The target was allophanate hydrolase 2 subunit 2 from Flavobacteriaceae, possibly a single domain of it: MEVYVGPEFENLTDAQQKKLLSIRFTISNNNSRMGYQLNENFQNNLEAIITGPVIPGTVQLTPSGKLIVLMRDCQTTGGYPRVLQLSETAINSLSQKYTGQAISFKLSK

The starting antibody Fv, numbered sequentially along each chain, was: VH: EVKLHQSGAELVNPGASVKISCKAPGYAFTGDEMEWVKQRPGHGLEWIGEIFFDNDFKNYNEKFKDKATFTADTSSNTAYMQLSSLTSDDSAVYYCAKEHFGYWGQGTTVTVSS VL: DIELTQSPSSMYASLGERVTITCKASQDVQDEVNWFQQKPGKSPKTLIYHADKLKDGVPSRFSGSGSGQDYSLIISSLEFEDMGIYYCLQLLYLPLTFGGGTKLELK

All structures and effects on binding were computed rather than measured.

With heavy D32H and N55D, the complex was predicted to form more readily, and this candidate became the template for further swaps. In CDR-H2, heavy Asp55 kept the asparagine's hydrogen bond to target Ser93, while its charge added a salt bridge to target Lys97. In CDR-H1, heavy His32 rested against target Tyr98, which the aspartate had only grazed. Either swap could have contributed.

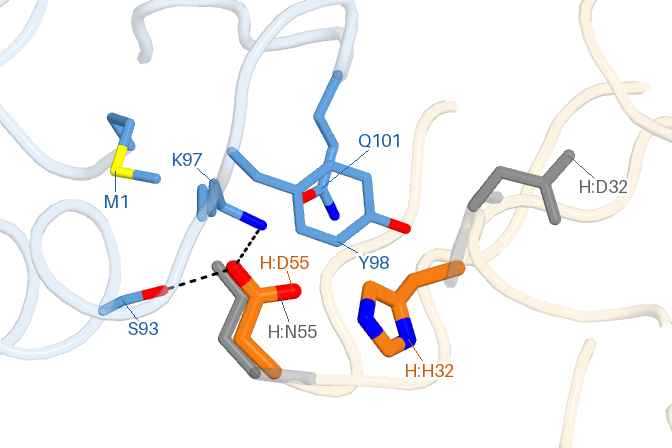
Heavy N55D and D32H near target Ser93, Lys97 and Tyr98, with old side chains gray, new ones orange and target residues blue. In every panel, a dashed line is a polar contact in that particular model; only those that persist from model to model count as bonds in the text.

With heavy T30S and E50D, the binder likely ranked below the template. The backbone hydrogen bond from heavy Thr30 to target Tyr98 disappeared, as did a bond from heavy His100 to target Arg24. Heavy Asp50 retained the glutamate's salt bridge to that arginine, though its shorter reach may have fitted less well.

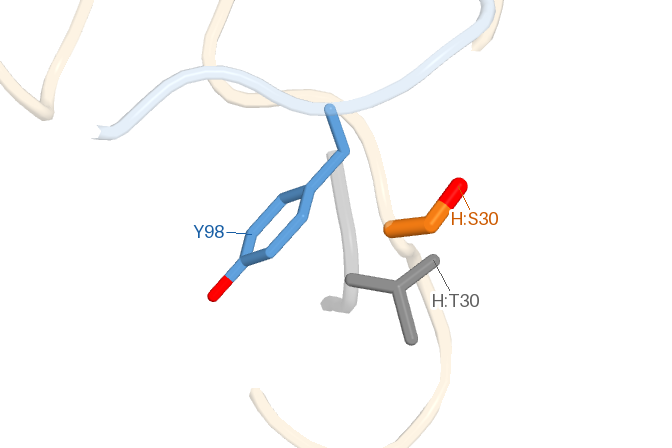
Heavy T30S beside target Tyr98.

Following light E32D and L91R, the target was expected to be bound less well. Shortening light Glu32 withdrew its negative charge from target Glu40 but supplied no new contact. In CDR-L3, light Arg91 replaced a barely engaged leucine and brought positive charge close to target Arg24, a plausible source of repulsion. The heavy Thr30 and His100 hydrogen bonds were again lost.

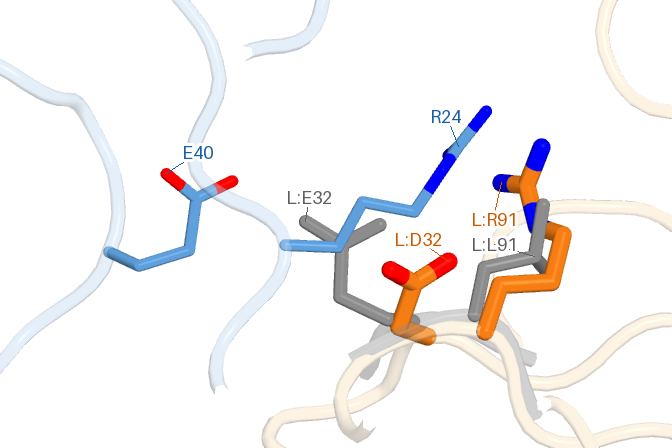
Light E32D and L91R near target Arg24 and Glu40.

Heavy H32D with light V29L amounted to a neutral change in the prediction, and the template stood. Restoring heavy Asp32 removed the packing against target Tyr98, while neither residue at light position 29 made steady contact. This suggested that heavy N55D had supplied most of the earlier gain. The heavy Thr30 and His100 bonds vanished here too, so their loss alone probably did not explain the preceding setbacks.

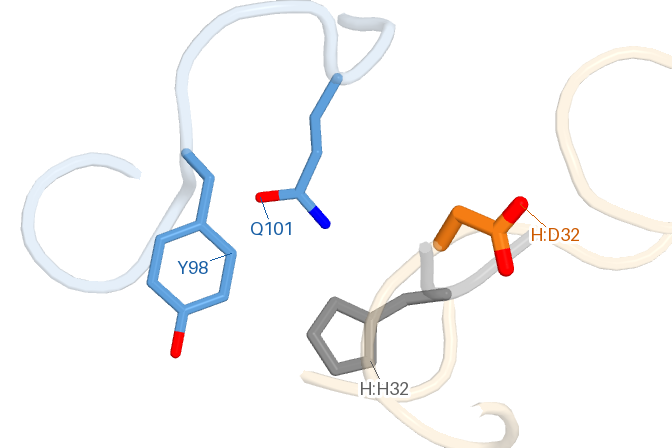
Heavy H32D near target Tyr98 and Gln101.

When the binder received heavy H100N and light E32K, the modelled complex formed more readily, and both swaps entered the template. Light Lys32, in CDR-L1, lay against target Glu40 and formed a salt bridge where like charges had faced each other. In CDR-H3, heavy Asn100 kept the histidine's hydrogen bond to target Arg24 but lost the one to the target Gly100 backbone. Charge reversal was the likelier explanation, although it was never tested alone.

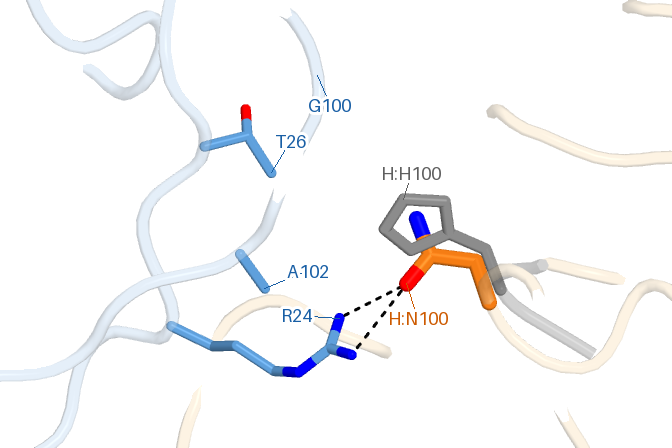
Heavy H100N near target Arg24 and Gly100.

A candidate carrying heavy N59E and light L91W likely ranked below the template. Heavy Asn59 had hydrogen-bonded to Ser104 on a target strand, whereas the longer glutamate merely brushed it. Light Trp91 made little contact despite its bulk, and light Leu96 lost its packing against target Arg24, perhaps because the large ring disturbed the local fit.

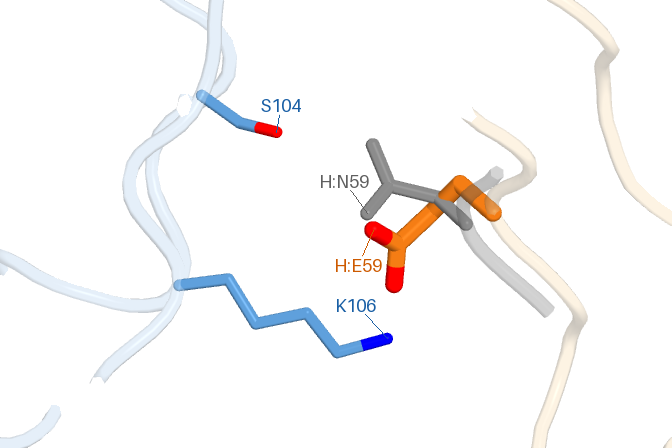
Heavy N59E near target Ser104 and Lys106.

After light Q30Y and L94H, predicted binding was far worse. Light Gln30 had nestled against target Asn41 and hydrogen-bonded to its backbone. Light Leu94 had shared a backbone hydrogen bond with target Ser22 and packed against that residue and target Arg24. Rigid rings might have suited neither site, but the candidate could not be placed reliably, leaving its contacts unknown.

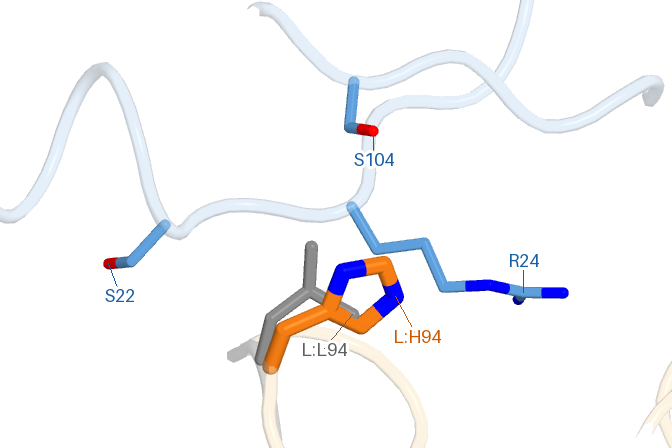
Light L94H, laid onto the earlier design's pose, near target Ser22 and Arg24.

Heavy D55P with light L92P was a large computed setback. Heavy Asp55 had bonded to target Ser93, while light Leu92 had contacted target Glu40 and formed a backbone hydrogen bond with target Arg24. Proline restricts loop shape and lacks both a polar side chain and a backbone NH, so either swap could have been disruptive. No dependable binding arrangement emerged.

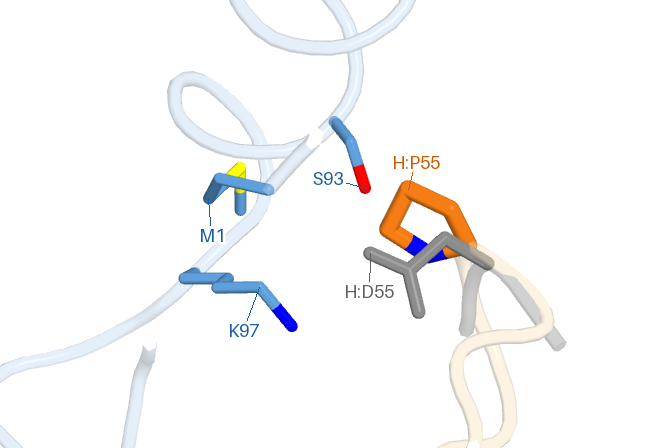
Heavy D55P, laid onto the earlier design's pose, near target Ser93 and Lys97.

With heavy D55F and light Q30Y, the complex was predicted to form far less readily, again without a trustworthy pose. Phenylalanine could not reproduce the aspartate's polar interactions near target Ser93 and Lys97, and tyrosine removed the amide that had engaged target Asn41. Light Q30Y had now appeared in two severe setbacks, which made it suspect without isolating its effect.

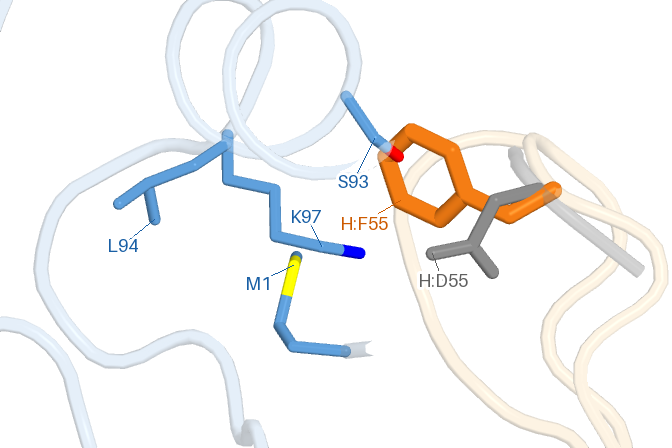
Heavy D55F, laid onto the earlier design's pose, near target Ser93 and Lys97.

With heavy H32D and light L91Q, the binder likely ranked alongside the template, which was retained. Histidine and aspartate at heavy position 32 both only skimmed target Gln101. Light Gln91 gained a hydrogen bond to target Arg24 that leucine could not make, but heavy Asn100 lost its own. One partner had apparently replaced another without net benefit.

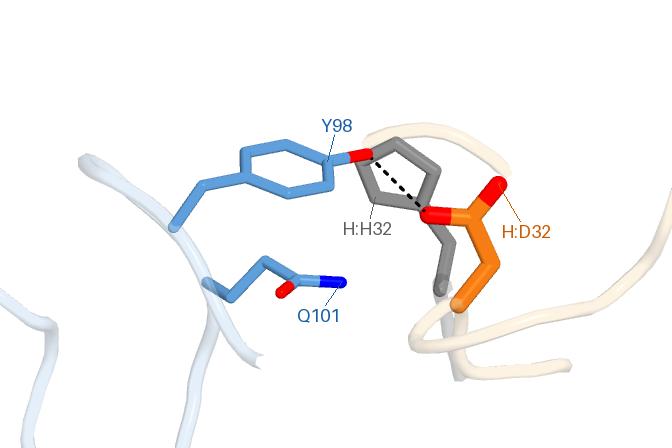
Heavy H32D beside target Tyr98 and Gln101.

Following heavy E50K and F57Y, the target was expected to be bound far less well. Heavy Glu50 had formed a salt bridge with target Arg24, so lysine would have turned attraction into repulsion. The other swap added only a hydroxyl to a ring that had lain against target Met1 and Lys106. Charge reversal seemed the likelier cause, though no reliable pose was available to check this.

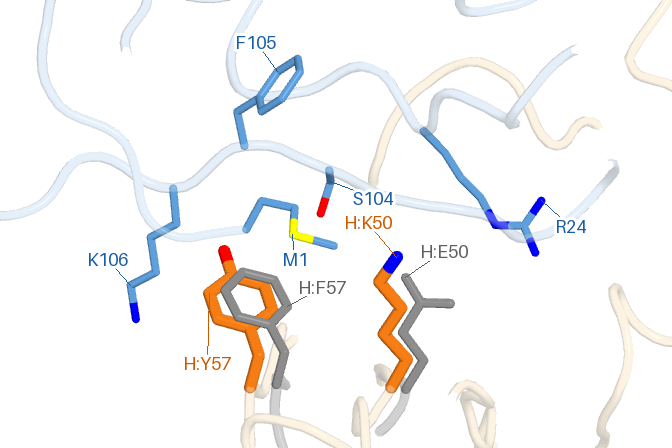
Heavy F57Y and E50K near target Met1, Arg24 and Lys106.

Heavy A28T with F52T was a predicted improvement and became the new template. Heavy position 28 made no lasting contact before or after. Heavy Phe52 had packed against target Ala102, while the smaller threonine hardly reached the target. Heavy Glu33 now contacted that alanine and hydrogen-bonded to its backbone, suggesting that removing the ring had made room for a polar interaction with the strand.

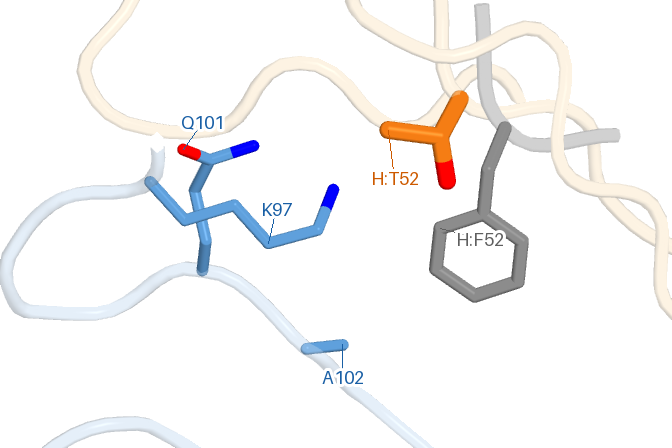
Heavy F52T near target Lys97, Gln101 and Ala102.

Once heavy E33G and light Y93W were introduced, the modelled complex formed less readily. Glycine gave up the glutamate's packing and hydrogen bond at target Ala102. Light Trp93 kept the tyrosine's contacts with target Lys19 and Ile23 and also reached target Ser22, evidently without compensating. Hydrogen bonds from the heavy Lys58 backbone to target Lys106 and from light Gln27 to target Lys19 also disappeared.

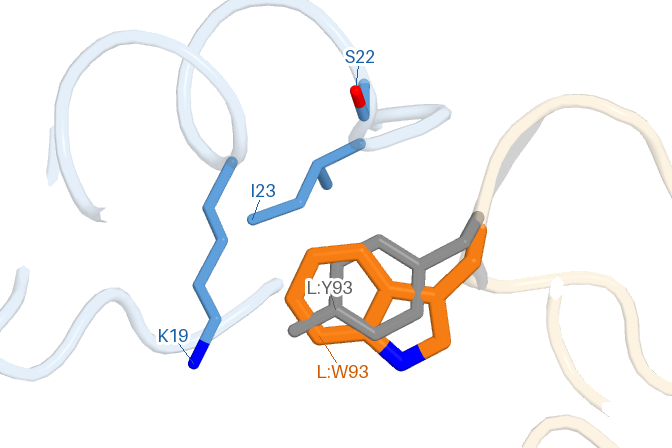
Light Y93W near target Lys19, Ser22 and Ile23.

With heavy D54Q and N100K, the binder likely ranked below the template. Neutral heavy Gln54 lost the aspartate's salt bridge to target Lys97. Heavy Lys100 abandoned the asparagine's partner, target Arg24, and paired with target Asp14 in a different binding pose. Repulsion from the arginine may have encouraged that shift.

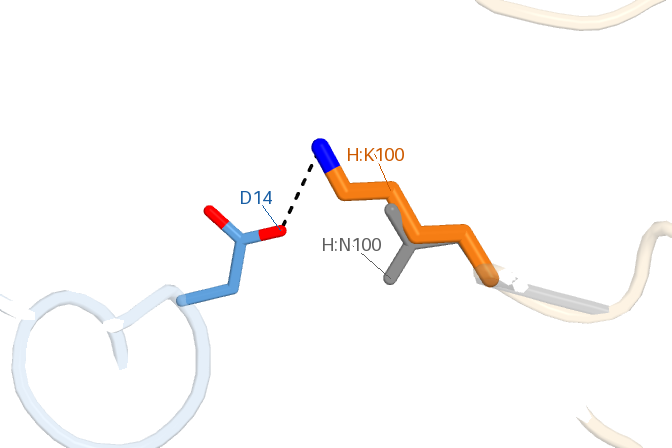
Heavy N100K near target Asp14, with the old binder laid onto the new pose.

After heavy D54Q and light L91E, predicted binding was worse than the template's. The salt bridge to target Lys97 was again lost, strengthening the case for an acid at heavy position 54. Light Glu91, like the leucine, scarcely met target Arg24 despite its complementary charge. Heavy Asn100 and light Leu96 lost their contacts with that arginine, and heavy Phe57 no longer lay against target Lys106.

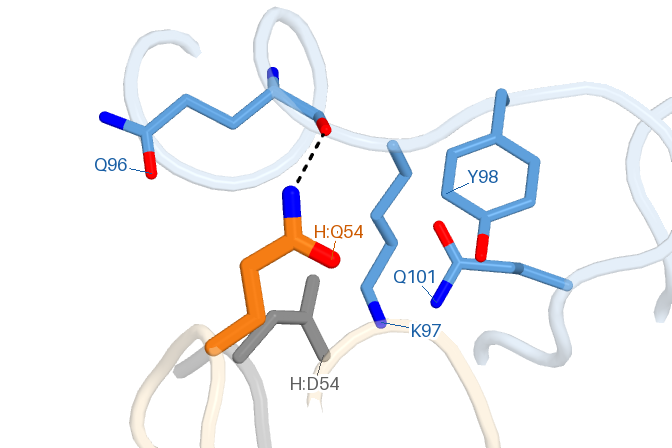
Heavy D54Q near target Gln96, Lys97, Tyr98 and Gln101.

The best design carried heavy A28T, D32H, F52T, N55D and H100N together with light E32K. It had a confidently modelled interface and was predicted to bind far better than the starting antibody.

Its sequence was: VH: EVKLHQSGAELVNPGASVKISCKAPGYTFTGHEMEWVKQRPGHGLEWIGEITFDDDFKNYNEKFKDKATFTADTSSNTAYMQLSSLTSDDSAVYYCAKENFGYWGQGTTVTVSS VL: DIELTQSPSSMYASLGERVTITCKASQDVQDKVNWFQQKPGKSPKTLIYHADKLKDGVPSRFSGSGSGQDYSLIISSLEFEDMGIYYCLQLLYLPLTFGGGTKLELK

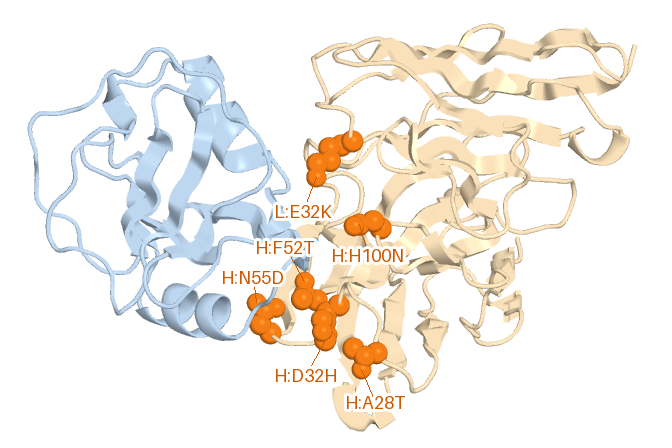
The whole final complex, with the target pale blue, the binder pale orange and side chains that differ from the start shown as orange spheres.

Overall, the predictions favored matching the target's charges, although paired swaps left individual contributions uncertain. Target Arg24 was central, held by the acids heavy Glu35 and Glu50, the amide of heavy Asn100 and the nonpolar light Leu94 and Leu96. Target Lys97 was best served by aspartates at heavy positions 54 and 55, and target Glu40 by lysine at light position 32.

The favored design also engaged the target's backbone, through heavy Glu33 at target Ala102, light Gln30 at target Asn41, and the main chain of light Leu92 and Leu94 at target Arg24 and Ser22. It paired a small side chain at heavy position 52 with an amide at 59, and kept aromatic packing at heavy 57 and light 93. Heavy position 32 tolerated histidine or aspartate, and light 91 leucine or glutamine.

The predictions argued against positive charge near target Arg24, removing the acids at heavy positions 33, 54 or 55, and placing charge or bulk at light 91. They also discouraged prolines in the contacting loops and rings at light positions 30 and 94.